Engineer: A tyrosine is the only aromatic residue in this site, which otherwise mixes nonpolar helix surfaces with charged side chains. The target is a DUF7344 domain-containing protein from Natrinema salaciae, possibly just one domain of it.

The target sequence is: MMGGESQKMAMTVEEVTDTLEVMESYLRRNILRYLIMNDGEAFSTEEIANHINASFFGREAQFGSREEIIVGLHHNHLPRLKEIGILDYKPESKEVRYWGHTLVEEILKAIPHGK

The starting design, a 64-residue minibinder, is: SFEDLSPEEREAVAEETLREDLDAVDAMLAYLYETGLITKEQADAARPVLVESVRRRHEEARRQ

Co-folded model of the target and the binder:
């Protein structure tokens, strides 16, 4: 009698939409690809910014200076990713950790690396 | 370089960038639906939100 409920969905429509919305950003996908390569490790926001800056080929100045990237990580990208549960972000220690996220990793398979 | 482009060439690049971003939205949704990770209802509900998000970001970039 109770078994008619649709409780086997892992995510609501809202959760799926929120995840996809943050993932439509090339920059946020680049951040996540980097973190996924080292699952479970703590990264500083500076390490992430260095990766973004070093992987900038053919996309001149789209992401700004290293300092501008760091500001954007702290004030936009990392808070958004933390808010919807994709990663852990500790602003005071500037530490980021990614423990795994099935939908994120499947989304990244749908989009060629470098896009 | 991008700075040396005419206004018409800059507009063409901007429109191509927008089209590429919208194609990425459709690729994400199609893949997730085909692999069973999201339902058609979830995909259909998400698409207009994603399209609007991409268009808003593109419009904000063009204002300066």
């Amino acid at each position: 009698m109770m078994g008619g409920e649709s409780q086997k969905m892992a995510m609501t429509v809202e959760e799926v939409t929120d995840t996809l919305e943050v993932m439509e950003s090339y920059l946020r996908r680049n951040i996540l690809r980097y973190l996924i390569m080292n699952d479970g490790e703590a990264f500083s926001t500076e390490e992430i910014a260095n990766h973004i800056n070093a992987s900038f080929f053919g996309r001149e100045a789209q992401f700004g200076s290293r300092e501008e990237i760091i500001v954007g990580l702290h004030h936009n990208h990392l808070p958004r990713l933390k808010e919807i549960g994709i990663l852990d972000y500790k602003p005071e220690s500037k530490e980021v950790r990614y423990w795994g996220h099935t939908l994120v990793e499947e989304i990244l398979k749908a989009i060629p690396h470098g896009k | 370089s991008f700075e040396d482009l005419s206004p018409e060439e800059r507009e063409a690049v901007a429109e191509e960038t927008l089209r590429e971003d919208l194609d990425a939205v459709d690729a994400m949704l199609a893949y997730l639906y085909e692999t069973g990770l999201i339902t058609k209802e979830q995909a259909d509900a998400a698409r207009p939100v994603l399209v609007e998000s991409v268009r808003r970001r593109h419009e904000e970039a063009r204002r300066q």

How do they meet?

Analyst: Every structure and effect here comes from computation, and none has been confirmed by experiment. On the binder's first helix, Met28, Tyr31 and Leu32 cover a patch that includes the target's Leu20, Ile107 and Ala110. The second helix runs along the target's Val13, Thr17, Glu21 and Glu24. Each trial is compared with the baseline, the best design so far.

Engineer: Good or bad for binding: tryptophan in place of the binder's Phe2?

Analyst: Neither, by prediction. Phe2, in the opening loop, has no lasting contact with the target. The larger ring reaches the target's Ala61 and Gln62, but apparently adds too little to matter, so it is not kept.

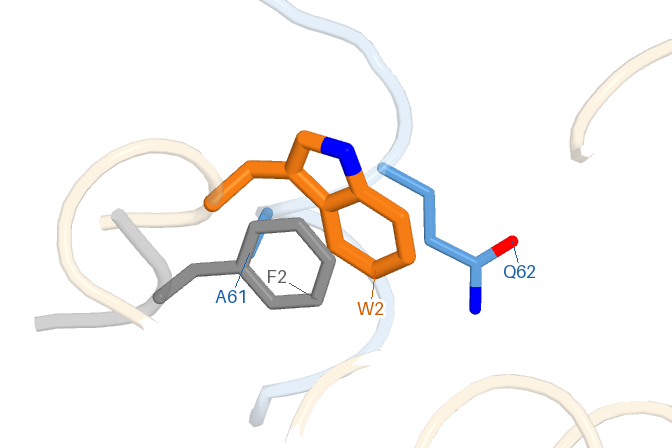
Tryptophan in place of Phe2 near the target's Ala61 and Gln62, with the old side chain gray, the new one orange and target residues blue. Only one of the repeated predictions is pictured each time, with dashes for its possible hydrogen bonds; the description keeps to bonds found in a majority of the models.

Engineer: Is leucine in place of Ala45 worth pursuing?

Analyst: Not for binding, which is predicted to be unchanged. On the second helix, alanine only grazes the target's Val13, while leucine rests against it. Elsewhere the binder's Val13 gains the target's Gly58 and its Tyr31 loses the target's Lys109. Alanine stays.

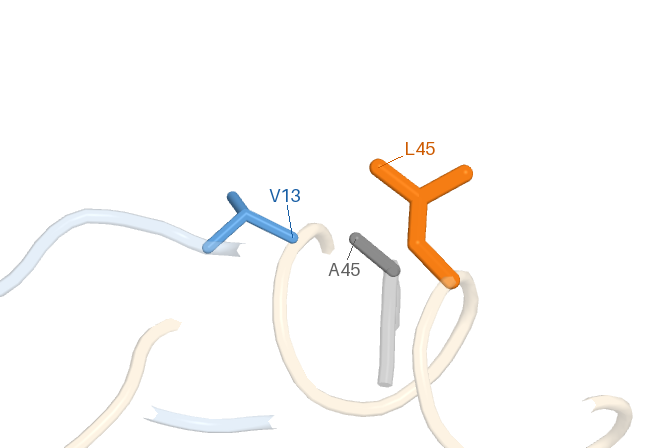
Leucine in place of Ala45, with the target's Val13.

Engineer: With asparagine in place of Arg57, does the binder hold more tightly or more loosely?

Analyst: Neither; it is expected to bind about as well. Arginine, late in the second helix, forms a salt bridge with the target's Glu24, and asparagine offers a hydrogen bond instead. A neutral polar partner may be enough here. The baseline stands.

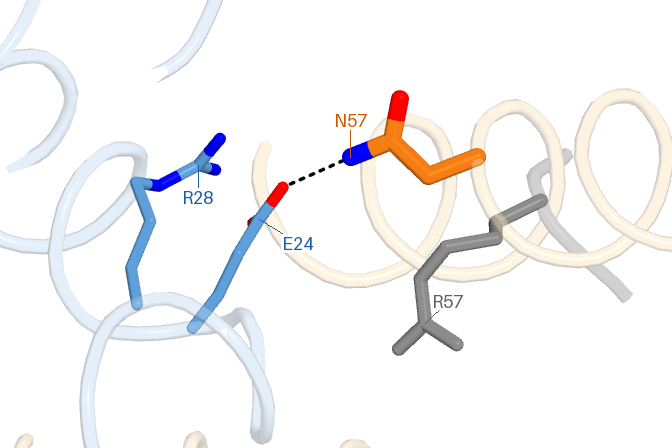
Asparagine in place of Arg57, with the target's Glu24 and Arg28.

Engineer: Could phenylalanine in place of Tyr31 cost the binder some grip?

Analyst: No, the modelled grip stays much as before. Removing the hydroxyl ends a hydrogen bond to the target's Glu106, and the ring leaves Glu106 and Lys109 while staying on Ala110. That bond seems to contribute little, perhaps because water can replace it. Tyrosine remains.

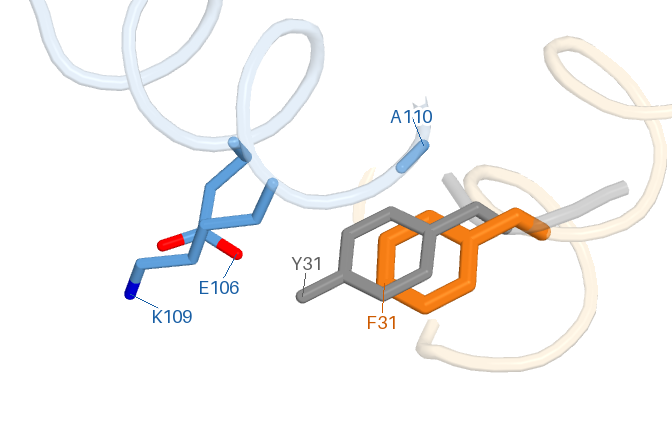
Phenylalanine in place of Tyr31, with the target's Glu106, Lys109 and Ala110.

Engineer: Suppose we had phenylalanine in place of Gln42. What would happen?

Analyst: Predicted binding would improve greatly. Glutamine, on the second helix, touches the target's Val13 and hydrogen-bonds to the backbone of its Met11. Phenylalanine gives up that bond and lies against the target's Val13, Val16 and Leu20, a nonpolar patch that plausibly suits a ring better than an amide.

Distant contacts change too. The binder's Glu16 and Glu20 gain salt bridges to the target's Arg59 and Lys115 respectively, while its Leu32 and Leu37 lose the target's Leu103 and Glu106. The benefit may therefore extend beyond the ring itself. This becomes the baseline.

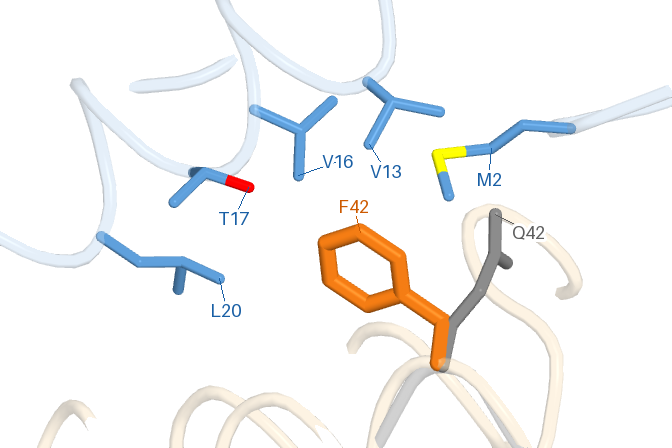
Phenylalanine in place of Gln42, with the target's Val13, Val16, Thr17 and Leu20.

Engineer: Is it true that histidine in place of Phe42 would leave binding unaffected?

Analyst: No, computed binding drops. Histidine keeps the target's Val13 and hydrogen-bonds to its Thr17, but lets go of Val16 and Leu20. The binder's Glu16 also loses its salt bridge. Both polar residues, glutamine and histidine, trail phenylalanine, which suggests that covering nonpolar surface is worth more here than a hydrogen bond. Phe42 stays.

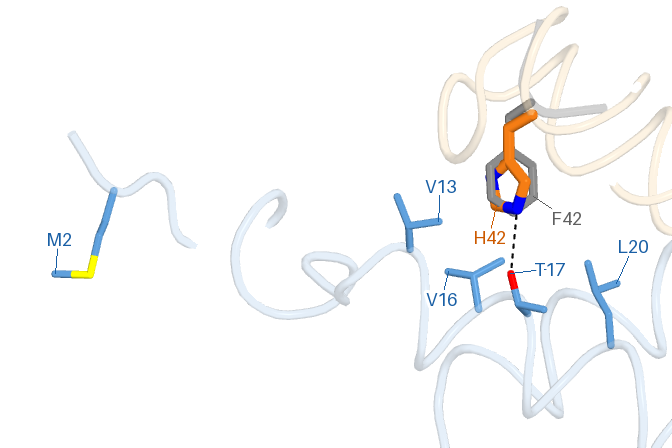
Histidine in place of Phe42, with the target's Val13, Val16, Thr17 and Leu20.

Engineer: Good or bad: alanine in place of Leu37?

Analyst: Neither, in the prediction. Leucine, in the loop between the helices, leans on the target's Met9, and alanine makes no lasting contact. That meeting of two loops appears dispensable. The substitution is set aside.

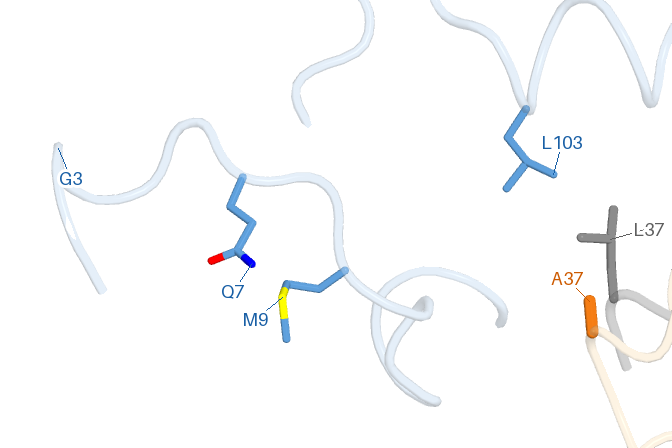
Alanine in place of Leu37, with the target's Met9 and Leu103.

Engineer: Is alanine in place of Ser53 worth pursuing?

Analyst: No, it is predicted to bind worse. Serine, on the second helix, hydrogen-bonds to the target's Glu24, which alanine hardly reaches. The binder's Asp21 also ends up near that glutamate, bringing like charges together. Losing a polar neighbor and gaining that repulsion could both hurt. Serine is retained.

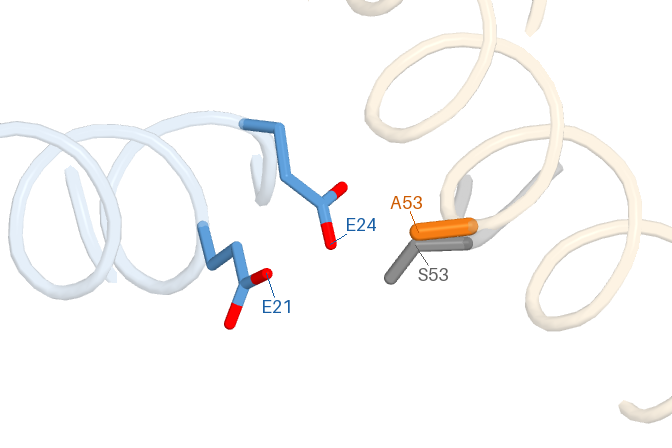
Alanine in place of Ser53, with the target's Glu21 and Glu24.

Engineer: Does aspartate in place of the binder's Glu20 make it bind more tightly or more loosely?

Analyst: More tightly, by prediction. This first-helix residue keeps its salt bridges to the target's Arg59 and Lys115, and now nestles against Lys115 too. Nearby, the binder's Asp23 gains a salt bridge to Lys115, its Glu16 settles against Arg59, and its Thr17 meets the target's Tyr26. The charge is the same, so the shorter side chain probably allows a closer fit. The new baseline carries Asp20 and Phe42.

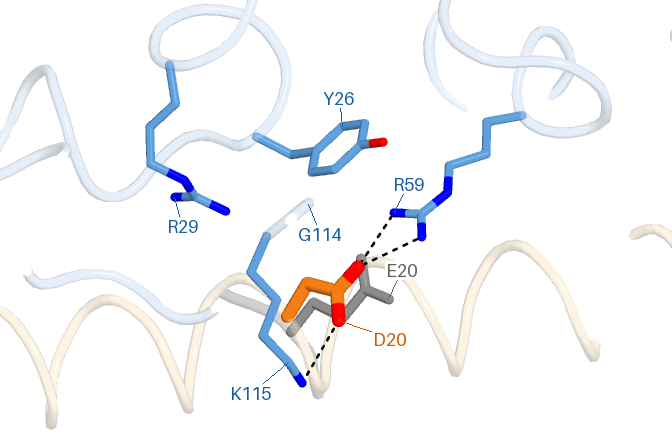
Aspartate in place of Glu20, with the target's Tyr26, Arg29, Arg59 and Lys115.

Engineer: On this baseline, could tryptophan in place of Phe2 cost some grip?

Analyst: No, the predicted grip holds about level. Phe2 now rests on the target's Ala61, and tryptophan adds Gln62. As before, a bigger ring at this edge earns no clear benefit, and phenylalanine stays.

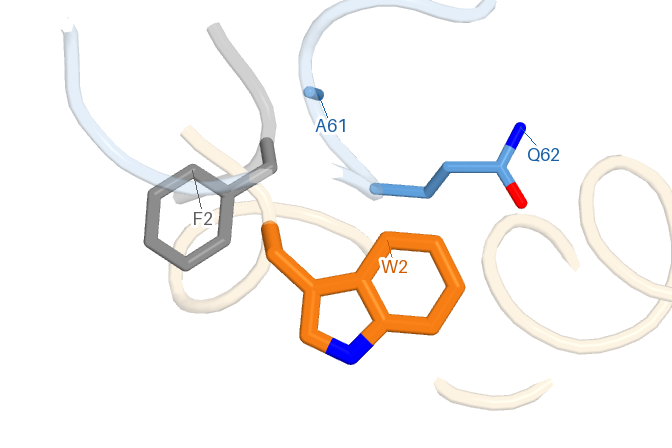
Tryptophan in place of Phe2, with the target's Ala61 and Gln62.

Engineer: What if there were serine in place of Ala30?

Analyst: Little change is expected. Neither residue makes lasting contact with the target from this first-helix position. The binder's Asp23 loses its salt bridge, and its Ala24 and Ala27 lose the target's Arg29 and Ile111, so those contacts may be marginal. Alanine remains.

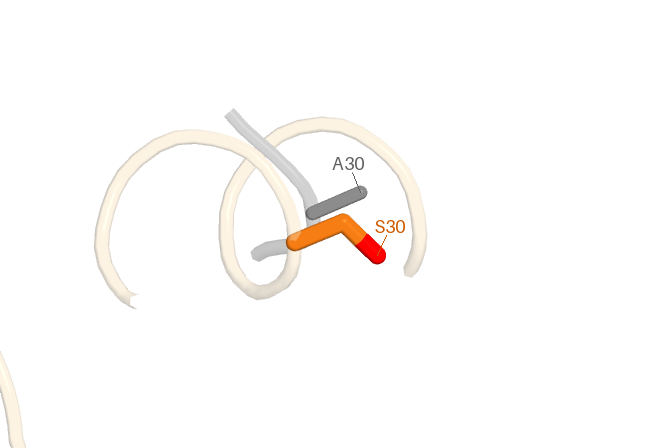
Serine in place of Ala30, with no target residue close enough to show.

Engineer: Is it true that isoleucine in place of Leu37 would leave binding unaffected?

Analyst: Yes, essentially, as modelled. Leucine's hold on the target's Met9 gives way to glancing contact with Met9, Val16 and Leu103. Together with the alanine result, this suggests a tolerant loop position. Leucine stays.

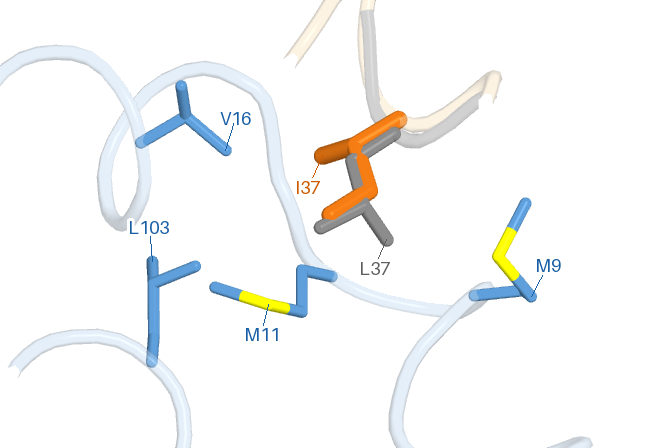
Isoleucine in place of Leu37, with the target's Met9, Val16 and Leu103.

Engineer: Good or bad: isoleucine in place of the binder's Val13?

Analyst: Neither, as computed. Valine, on the first helix, lies against the target's Gly58 and Arg59, and isoleucine keeps only Arg59. The extra carbon seems to find nothing useful on that loop, so valine is kept.

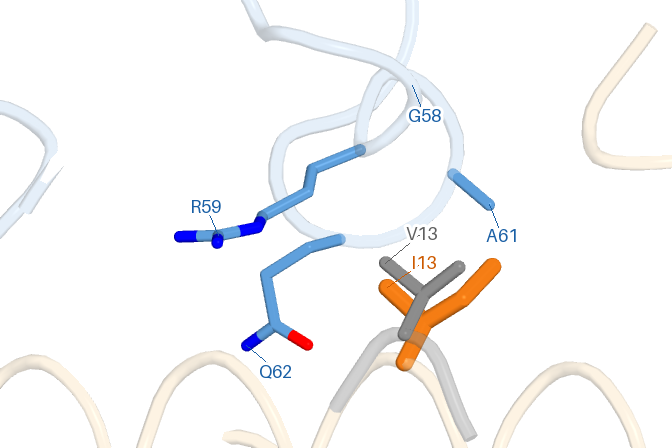
Isoleucine in place of the binder's Val13, with the target's Gly58, Arg59, Ala61 and Gln62.

Engineer: Is asparagine in place of Ser53 worth pursuing?

Analyst: Not for binding; the prediction is about level. Asparagine only brushes the target's Glu24, so serine's hydrogen bond is lost here too. That bond alone therefore seems not to explain alanine's setback on the earlier baseline. Polarity may matter, or avoiding the approach of like charges, but the contacts don't settle it. Serine stays.

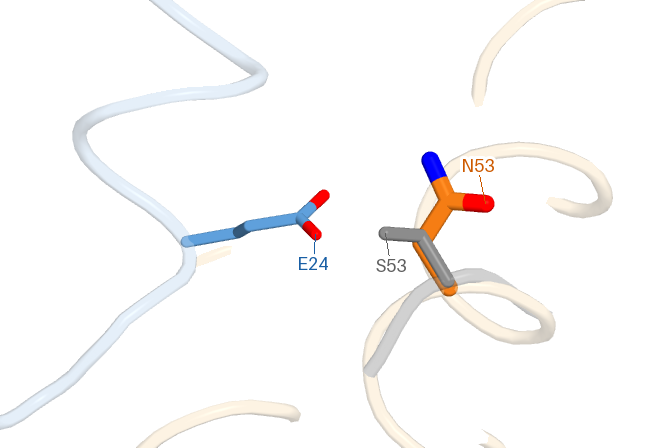
Asparagine in place of Ser53, with the target's Glu24.

Engineer: With serine in place of Asp21, is binding tighter or looser?

Analyst: Looser, the prediction says. From the first helix, aspartate lies against the target's Ser25 and Tyr26, hydrogen-bonds to the Tyr26 backbone and forms a salt bridge with Arg29. Serine trades all this for a hydrogen bond to the target's Glu24. The binder shifts, and its Val13 and Glu16 come away from the target's Arg59. Aspartate likely fixes the helix's position, and it stays.

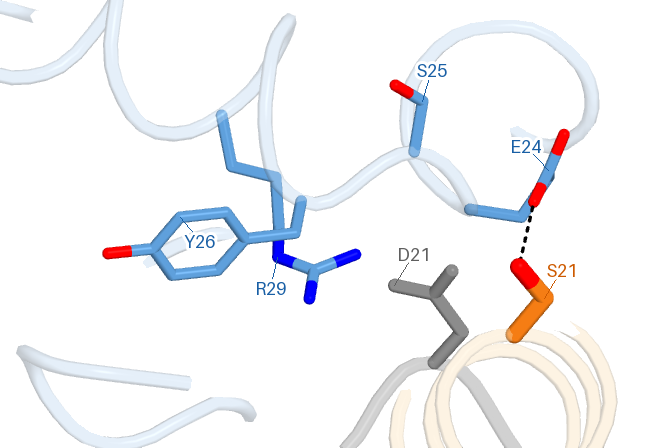
Serine in place of Asp21, with the target's Glu24, Ser25, Tyr26 and Arg29.

Engineer: Could glycine in place of Asp21 cost some grip?

Analyst: Yes, the modelled grip loosens. Glycine loses the same contacts and scarcely reaches the target's Glu24. Again the binder shifts and gives up contact with the target's Arg59. Glycine can also destabilize a helix, but since serine falls short too, the missing carboxylate is the likelier shared cause. Asp21 remains.

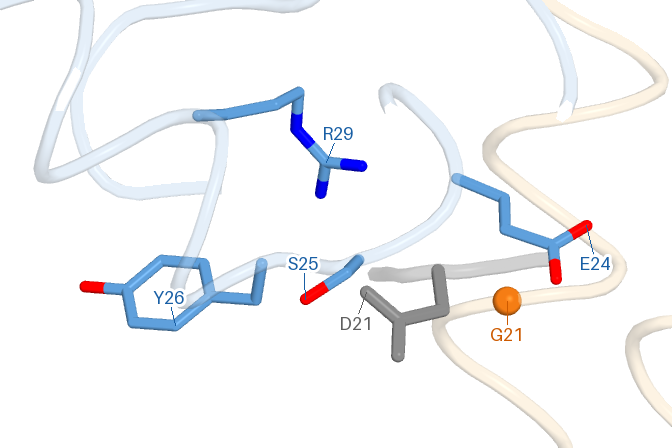
Glycine in place of Asp21, with the target's Glu24, Ser25, Tyr26 and Arg29.

Engineer: Suppose there were alanine in place of Met28. What then?

Analyst: Probably little change in predicted binding. Methionine reaches from the first helix onto the target's Leu20, Met23, Ile107 and Ile111, while alanine just skims Leu20 and Ile107. The contacts don't explain why so much lost packing costs so little. Methionine is retained.

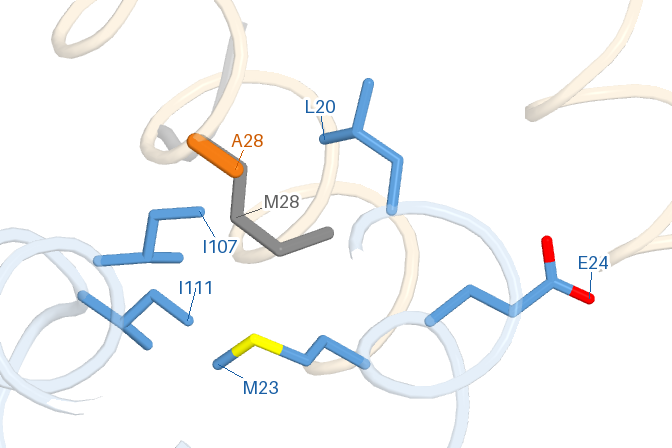
Alanine in place of Met28, with the target's Leu20, Met23, Ile107 and Ile111.

Engineer: Is it true that tyrosine in place of Gly36 would leave binding unaffected?

Analyst: Yes, more or less, by prediction. Neither residue engages the target consistently from the connecting loop. The binder's Thr17 gains a hydrogen bond to the target's Arg59, without evident benefit. Glycine stays.

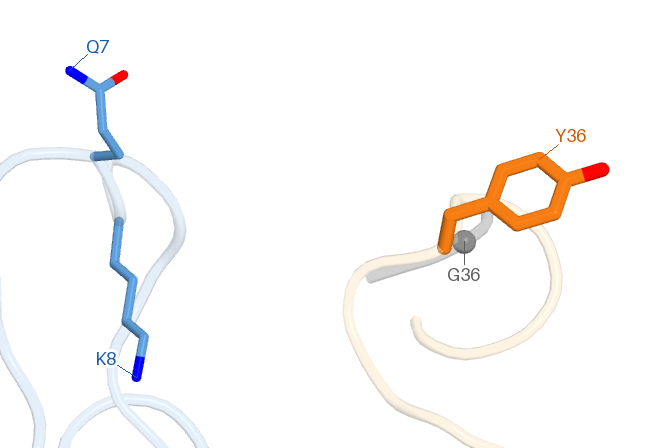
Tyrosine in place of Gly36, with the target's Gln7 and Lys8.

Engineer: Good or bad: methionine in place of Leu5?

Analyst: Neither, as modelled. In the opening loop, leucine grazes the target's Gly58 and Ala61, and methionine only Gly58. Both seem too peripheral to matter, and leucine stays.

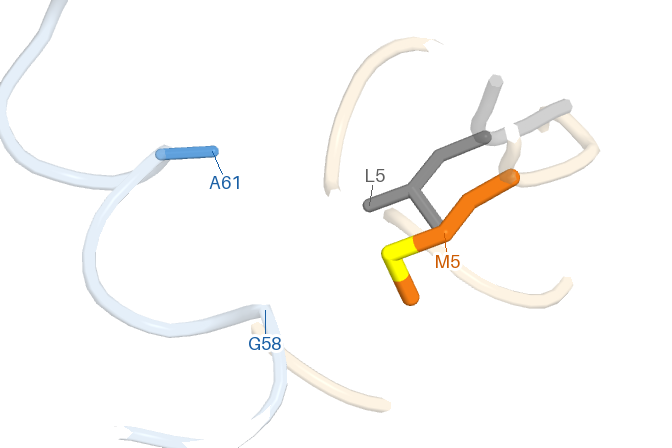
Methionine in place of Leu5, with the target's Gly58 and Ala61.

Engineer: Which design comes out best overall?

Analyst: The one with phenylalanine in place of Gln42 and aspartate in place of Glu20. It is predicted to bind far better than the start, with a confidently modelled interface.

Its sequence is: SFEDLSPEEREAVAEETLRDDLDAVDAMLAYLYETGLITKEFADAARPVLVESVRRRHEEARRQ

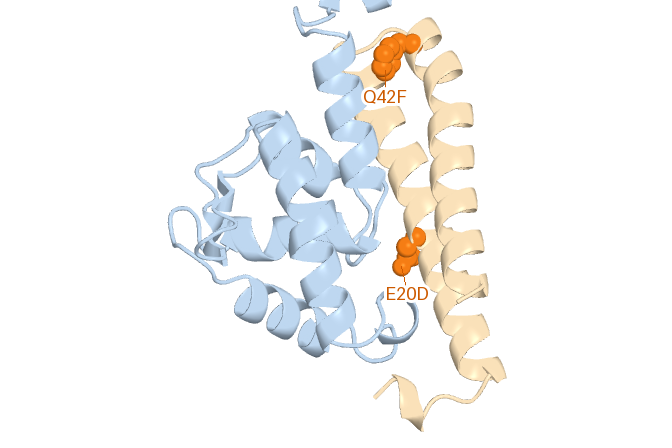
The final complex, with the target pale blue, the binder pale orange and the substituted side chains, Asp20 and Phe42, as orange spheres.

Engineer: So what does this target want from a binder?

Analyst: The predictions favor a large nonpolar ring at binder position 42, over the target's Val13 and Val16. They also favor short acidic side chains on the first helix: Asp20 between the target's Arg59 and Lys115, and Asp21 against its Arg29 and the Tyr26 backbone. Position 53, facing the target's Glu24, does better with serine than alanine and also accepts asparagine.

The binder's Met28, Tyr31 and Leu32 cover the nonpolar patch around the target's Ile107, although neither methionine's bulk nor tyrosine's hydroxyl appears essential on its own. Changes in the binder's loops bring no predicted gain. The things to avoid are glutamine or histidine at 42, losing the carboxylate at 21, and alanine at 53, where it may let like charges crowd the target's Glu24.